Student: What are the target and the starting design, and how do they sit together?

Tutor: The target is a MarR family protein from Haladaptatus, possibly just one domain of it, and the binder is a nanobody.

Target sequence: MHTERDDSESLPEARLHIEEGTNGRRAMAFLAANDGHAFTRSEIRDGTGISDGSIGSVLTRLADDGLLEHRGQYWTLSVEKMDEIDSEALLAELREEWNEGW

Starting nanobody: DVQLVESGGGLVNPGGSLRLSCAASGRTSNVLGYGWFRQAPGKEREFVVAINALDFTMDAVSLEGRFTISRDNAKNTVYLQINSLRPEDTAVYYCASLLSDDDSDSDDPSHYSYWGQGTLVTVSS

Predicted starting complex, target first:
Amino acid sequence: MHTERDDSESLPEARLHIEEGTNGRRAMAFLAANDGHAFTRSEIRDGTGISDGSIGSVLTRLADDGLLEHRGQYWTLSVEKMDEIDSEALLAELREEWNEGW
Amino acid sequence: DVQLVESGGGLVNPGGSLRLSCAASGRTSNVLGYGWFRQAPGKEREFVVAINALDFTMDAVSLEGRFTISRDNAKNTVYLQINSLRPEDTAVYYCASLLSDDDSDSDDPSHYSYWGQGTLVTVSS
């Protein structure tokens, strides 16, 4: 007699939280709303309004945490990381905030 | 080069709350983030919460949002707030610091460089 298989496998184990009103959240929202595209530092700066003095450190710290990939002069959301964690609700929220006049 | 000391563990009733502290010292300027992990008797160490240099946080989905990390940079101290305590939360709780720039999976204990000795939380059943 066979036991039934446990179906609790493969769920994302961790969930990301980002405090409202931060430059990190703005950068994430820009990239989430433009999903599938890669942008230069200047394009992200111009799209988000993050100051020229801050944008470099914001992007570097997001990449250090594995949330962004940096290849050559281009930055993207890490698809691998977003798939690894429970990110769908956060990304949907960020896209809505961006589309409503961020 | 980073020393971590947990405190605040003890015996609590189900439904109660507890705040754990983790005092960090040494070369803390290179810390990318901090995490809390726990190990119950007979179980593997599991991820609880983490915080990065931008104060983004991550929590284990299975813990249903009952665990919150925060920090006070002026005191080099990281906190774990545990709410709605259950008997299954009984474990040794560990604070850890993340220094590797080769891997940034903050929910993976193998990526943390320095660990505290742990503090025991016991929830009566």
């Amino acid at each position: 007699m066979h036991t039934e298989r446990d179906d609790s496998e493969s769920l994302p184990e961790a969930r990301l939280h980002i405090e409202e009103g931060t430059n990190g959240r703005r950068a994430m929202a820009f990239l989430a709303a433009n999903d599938g595209h890669a942008f230069t530092r200047s394009e992200i700066r111009d799209g988000t309004g993050i100051s020229d003095g801050s944008i470099g450190s914001v992007l570097t710290r997001l990449a250090d945490d594995g949330l962004l990939e940096h290849r050559g002069q281009y930055w993207t959301l890490s698809v691998e990381k977003m798939d690894e964690i429970d990110s769908e609700a956060l990304l949907a929220e960020l896209r809505e905030e961006w589309n409503e006049g961020w | 080069d980073v020393q971590l000391v947990e405190s605040g563990g003890g015996l609590v009733n189900p439904g109660g709350s507890l705040r754990l502290s983790c005092a960090a010292s040494g070369r803390t300027s290179n810390v990318l983030g901090y995490g809390w992990f726990r190990q119950a008797p007979g179980k593997e160490r599991e991820f609880v919460v983490a915080i990065n240099a931008l104060d983004f946080t991550m929590d284990a989905v299975s813990l249903e949002g009952r665990f919150t990390i925060s920090r006070d940079n002026a005191k080099n101290t990281v906190y774990l707030q545990i709410n709605s305590l259950r008997p299954e939360d009984t474990a040794v709780y560990y604070c850890a610091s993340l220094l590797s720039d080769d891997d940034s999976d903050s929910d993976d204990p193998s990526h943390y460089s320095y660990w505290g000795q742990g503090t025991l939380v016991t929830v009566s059943s």

Residues are numbered sequentially along each chain, not by an antibody scheme. All structures and binding effects here are computed estimates, which only experiments could confirm.

The binder's CDR2 runs alongside a target strand. Binder T57, D59 and the framework residue V61 form backbone hydrogen bonds with target H17, R15 and E13, respectively. Binder N52, L54, F56 and M58 rest against the strand and nearby helices and loops, while D105 in CDR3 pairs with target K81.

Student: What happens with F56V, in CDR2?

Tutor: Predicted binding is much weaker. The binder's F56 nestles among target L16, I18, G24, M28, L62 and L67, a largely hydrophobic pocket. Valine is also nonpolar, but it is probably too short to fill that space. The mutant has no reliable pose, so its new contacts are unknown, and the starting design remains the running best.

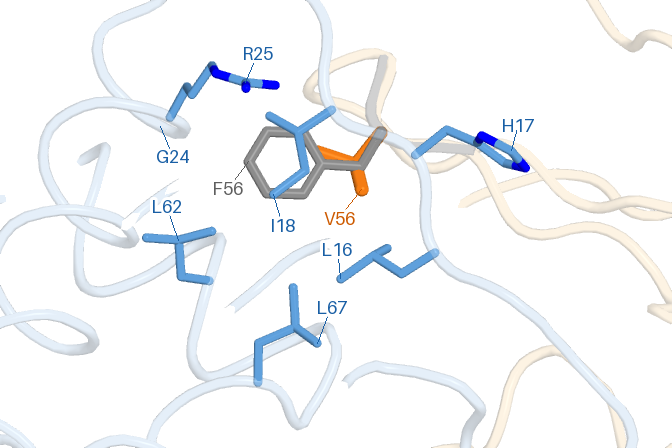
F56V laid onto the earlier pose near target L16, I18, L62 and L67, with the old side chain gray, the new one orange and target residues blue. Dashes in these pictures mark polar contacts in a single prediction; only those that persist from model to model count as bonds in the text.

Student: How about S100Y, in CDR3?

Tutor: Predicted binding is essentially unchanged. The binder's serine makes no consistent contact with the target, and the tyrosine only grazes target D64. There seems to be room for a ring but little for it to hold, and the change is not kept.

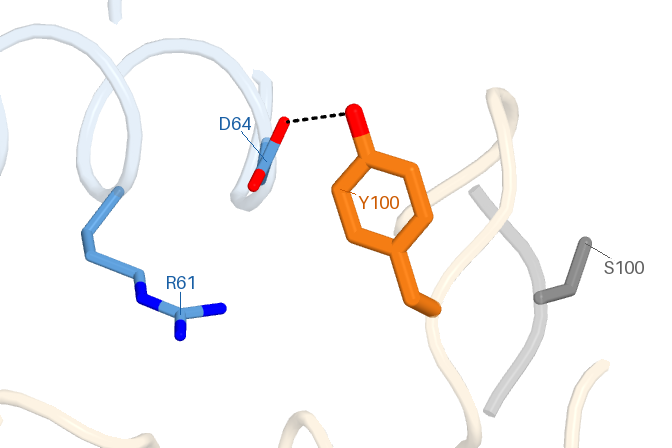
S100Y near target R61 and D64, with the old binder laid onto the new pose.

Student: What does N52Q do in CDR2?

Tutor: It is predicted to weaken binding. The binder's N52 lies against target D65 and hydrogen-bonds to it. Glutamine offers the same amide on a longer side chain, which may overshoot that partner, though the mutant's placement is too uncertain to tell. The asparagine stays.

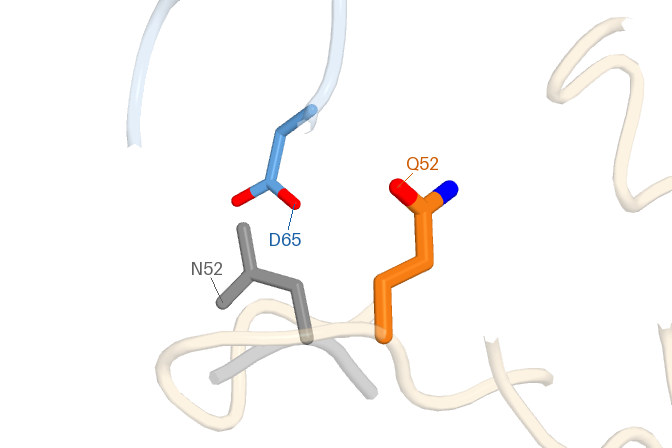
N52Q beside target D65.

Student: And S106F, in CDR3?

Tutor: That mutant comes out behind in the prediction and is set aside. The binder's S106 only brushes target K81, and with phenylalanine no dependable binding arrangement emerges. Losing so faint a contact explains little, although a bulky nonpolar ring might sit poorly in this polar loop.

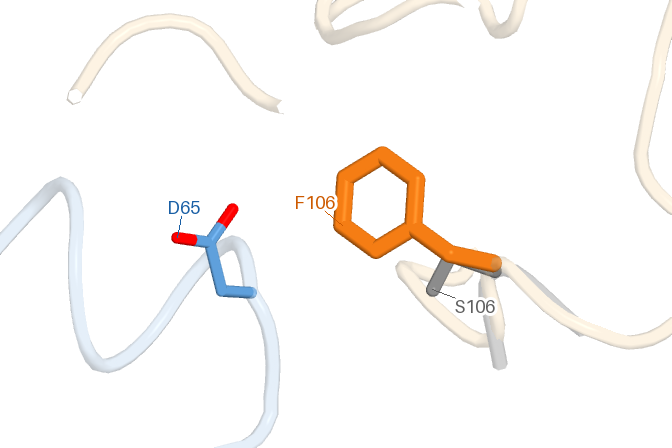
S106F with target D65.

Student: What about F56Y?

Tutor: The modelled interface deteriorates sharply, leaving no trustworthy pose. Tyrosine retains the ring that the binder sets among target L16, I18, L62 and L67, but adds a hydroxyl. That group needs both room and a hydrogen-bond partner, and this greasy pocket may offer neither. The running best keeps phenylalanine.

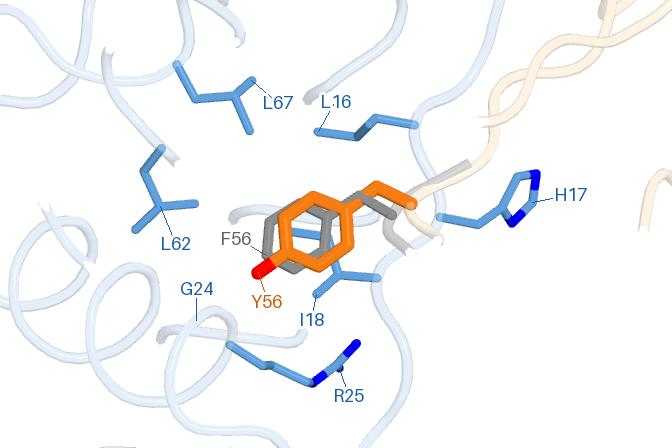
F56Y among target L16, I18, G24, L62 and L67.

Student: How does D107S fare, in CDR3?

Tutor: It is predicted to diminish binding, so it is dropped. The binder's D107 sits near target E13, and removing one of two neighboring negative charges would ordinarily ease repulsion. Yet the mutant cannot be placed with confidence. The contacts don't explain this, though the aspartate could be helping to shape its own loop.

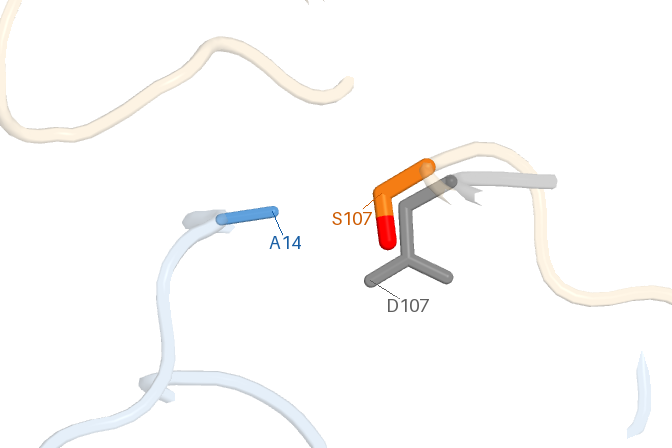
D107S with target A14.

Student: What comes of D59W, in CDR2?

Tutor: Predicted binding is far weaker, and the aspartate is retained. Besides its backbone bond to target R15, the binder's D59 forms a salt bridge with that arginine and a hydrogen bond to target H17. Tryptophan cannot supply the negative charge, and its bulk may disturb the strand pairing too. The prediction finds no convincing fit for it.

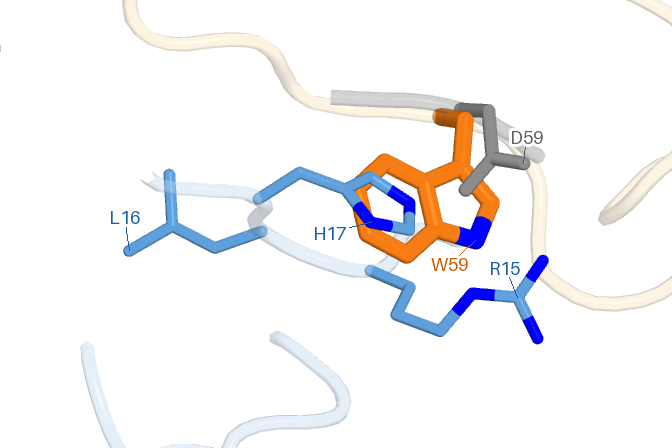
D59W laid onto the earlier pose beside target R15, L16 and H17.

Student: What if T57D in CDR2 is combined with S104Y in CDR3?

Tutor: The pair comes out well behind in the prediction, with its pose unresolved, and neither change is kept. The binder's T57 bonds to target H17 through the backbone, while its S104 skims target D64, D65, G66 and K81. Aspartate generally suits a strand less well than threonine, and tyrosine could crowd the target's surface. Either or both could be responsible.

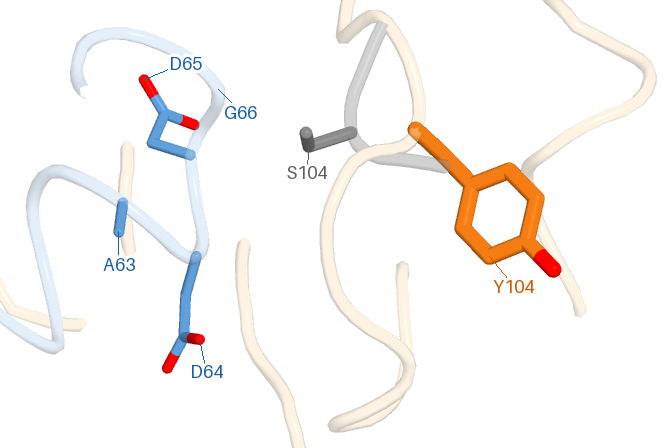
S104Y laid onto the earlier pose near target A63, D64, D65 and G66.

Student: What is the result for F56L?

Tutor: This change is predicted to weaken binding greatly and is not adopted. Leucine is hydrophobic and longer than valine, yet it too leaves the binder without a settled position. It lacks the broad, flat ring that lies against target L16, I18, M28 and their neighbors, which suggests that the pocket needs shape as well as greasiness.

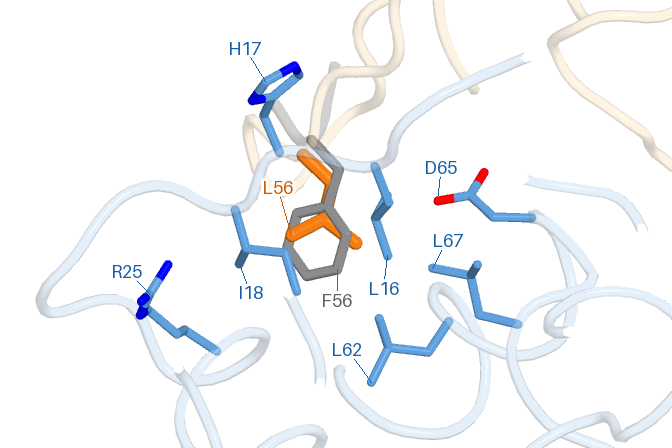
F56L among target L16, I18, L62 and L67.

Student: How do N52Q and L54G behave together?

Tutor: The modelled interface deteriorates severely, and both are discarded. Along with the altered amide facing target D65, the binder loses the leucine that leans on target R61 and L62. Glycine has no side chain to cover that helix and also makes the backbone more flexible. No firm pose is available, but the loss exceeds that of N52Q alone, so L54G probably adds harm of its own.

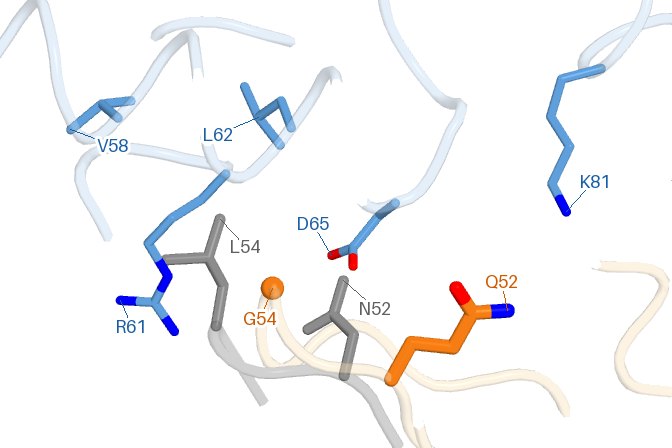
N52Q and L54G near target V58, R61, L62 and D65.

Student: And F56Q?

Tutor: Predicted binding is again much weaker, with no clear placement of the binder. Glutamine replaces the ring with a flexible, polar side chain, and burying an amide among the target's leucines and isoleucine is likely to be costly. Valine, leucine, tyrosine and glutamine all fall far short here, consistent with a pocket closely matched to the phenylalanine, which stays.

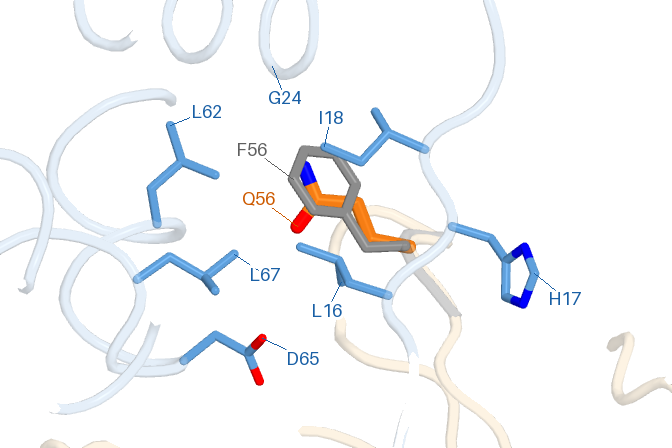
F56Q laid onto the earlier pose among target L16, I18, L62 and L67.

Student: What about H111L with Y112N, both in CDR3?

Tutor: Together they are predicted to diminish binding substantially, and the mutant's pose is uncertain. Neither original binder residue touches the target consistently, so lost contacts don't account for it. They might support the fold of CDR3, but the two effects cannot be separated. The starting design is still the running best.

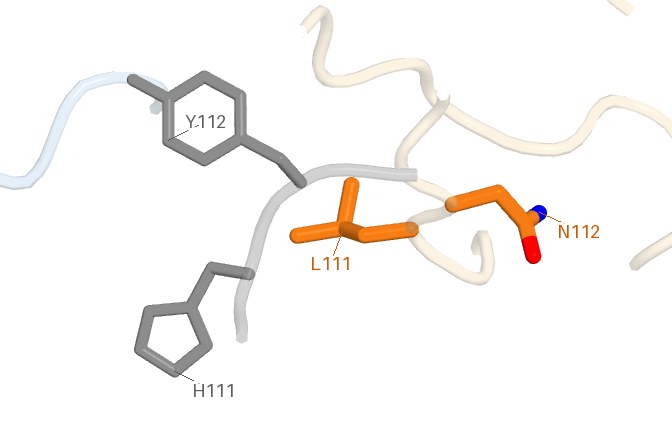
H111L and Y112N laid onto the earlier pose, with no target residue close enough to be drawn.

Student: How does N52D do alongside S100Y?

Tutor: This mutant comes out behind in the prediction and is not carried forward. S100Y alone made little difference, which points toward N52D. The binder's asparagine can donate a hydrogen bond to target D65, whereas aspartate would bring a second negative charge there. Without a reliable pose this is an inference, but together with N52Q it suggests that both length and a neutral amide matter.

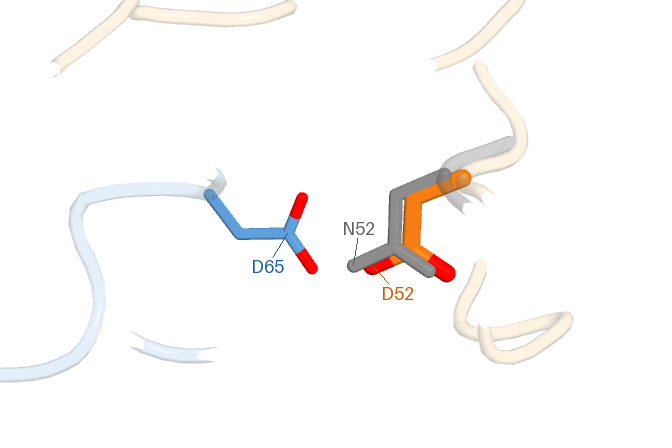
N52D beside target D65.

Student: What does L32I do, in CDR1?

Tutor: It is predicted to boost binding. The binder's leucine only just reaches target D64, while isoleucine settles against it. The two side chains are the same size, but isoleucine branches nearer the backbone, which may bring its carbons closer to the target helix. This mutant becomes the running best.

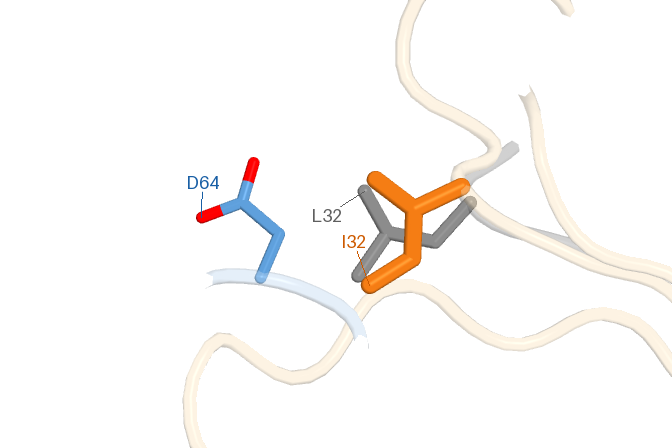
L32I beside target D64.

Student: With that in place, what about M58Y in CDR2?

Tutor: Predicted binding is much stronger. In the running best, the binder's M58 lies against target A14, L16 and I85. Tyrosine preserves those contacts and also reaches target D65, pressing against it and forming a hydrogen bond. The ring appears to suit the nonpolar patch while the hydroxyl finds a partner at its edge, something tyrosine may lack at binder position 56. M58Y joins L32I in the running best.

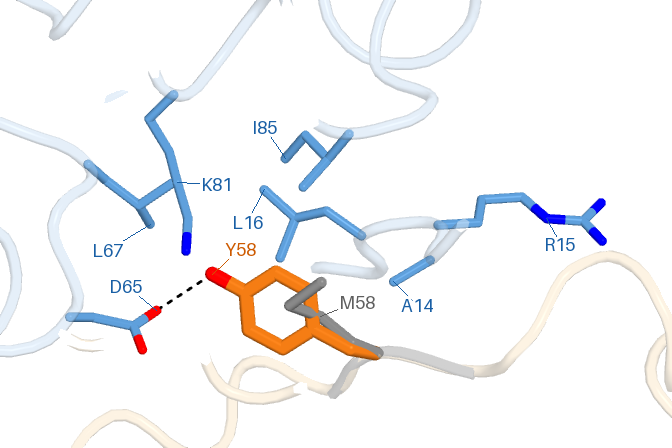
M58Y among target A14, L16, D65 and I85.

Student: And adding A53Q in CDR2 with D105S in CDR3?

Tutor: The modelled interface improves, and both changes are kept. The binder's Q53 rests against target R61 as the alanine did, perhaps covering more of it. The binder's D105 had a salt bridge to target K81 but also lay near the negative E84, and serine gives up both, making no lasting contact. Relief of repulsion might offset the lost bridge, but neither change appears alone, so neither can take the credit.

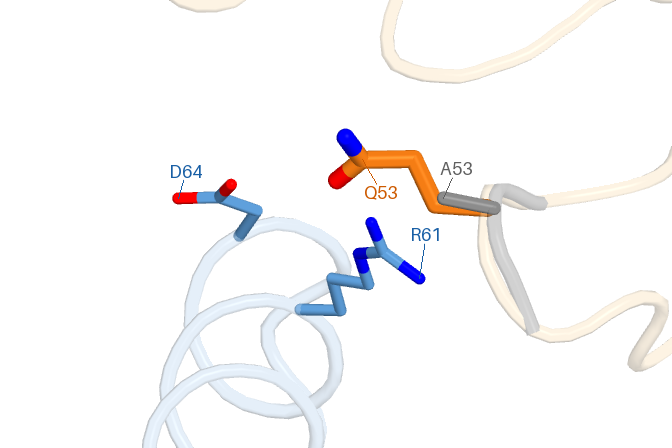
A53Q near target R61 and D64.

Student: Which design is best overall?

Tutor: The one carrying L32I, A53Q, M58Y and D105S. Its predicted binding is far stronger than that of the start, and its interface is modelled with confidence. The CDR2 strand pairing persists, and binder S104 now lies against target D65 and makes a backbone hydrogen bond to target K81.

Final nanobody: DVQLVESGGGLVNPGGSLRLSCAASGRTSNVIGYGWFRQAPGKEREFVVAINQLDFTYDAVSLEGRFTISRDNAKNTVYLQINSLRPEDTAVYYCASLLSDDDSSSDDPSHYSYWGQGTLVTVSS

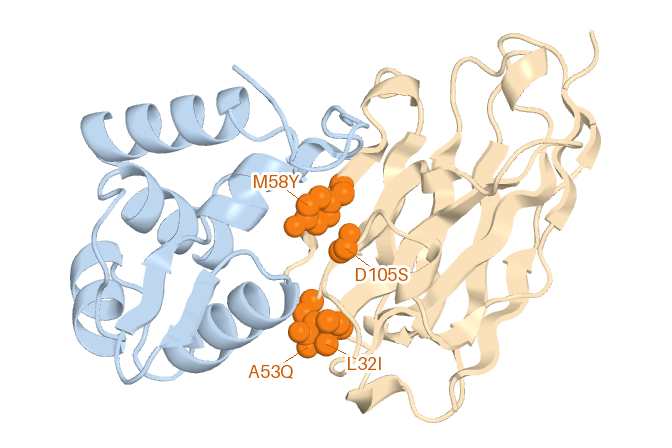
The whole final complex, with the target pale blue, the binder pale orange and the side chains that differ from the start as orange spheres.

Student: So what does this target want from a binder?

Tutor: The predictions favor an interface carried by CDR2, with the backbone of binder positions 57, 59 and 61 paired along the target strand. On the binder, they favor phenylalanine at 56 for the hydrophobic pocket, aspartate at 59 for target R15 and H17, and tyrosine at 58 to span the nonpolar patch and reach target D65. Asparagine at 52 also suits target D65, leucine at 54 covers the neighboring helix, and isoleucine at 32 fits against target D64. Binder Q53 and S105 are supported only as a pair.

The predictions disfavor smaller or more polar replacements at binder position 56, a longer or acidic side chain at 52, tryptophan at 59 and probably glycine at 54. They also argue for care in CDR3, where removing an apparent charge clash or changing residues that hardly meet the target can still weaken modelled binding.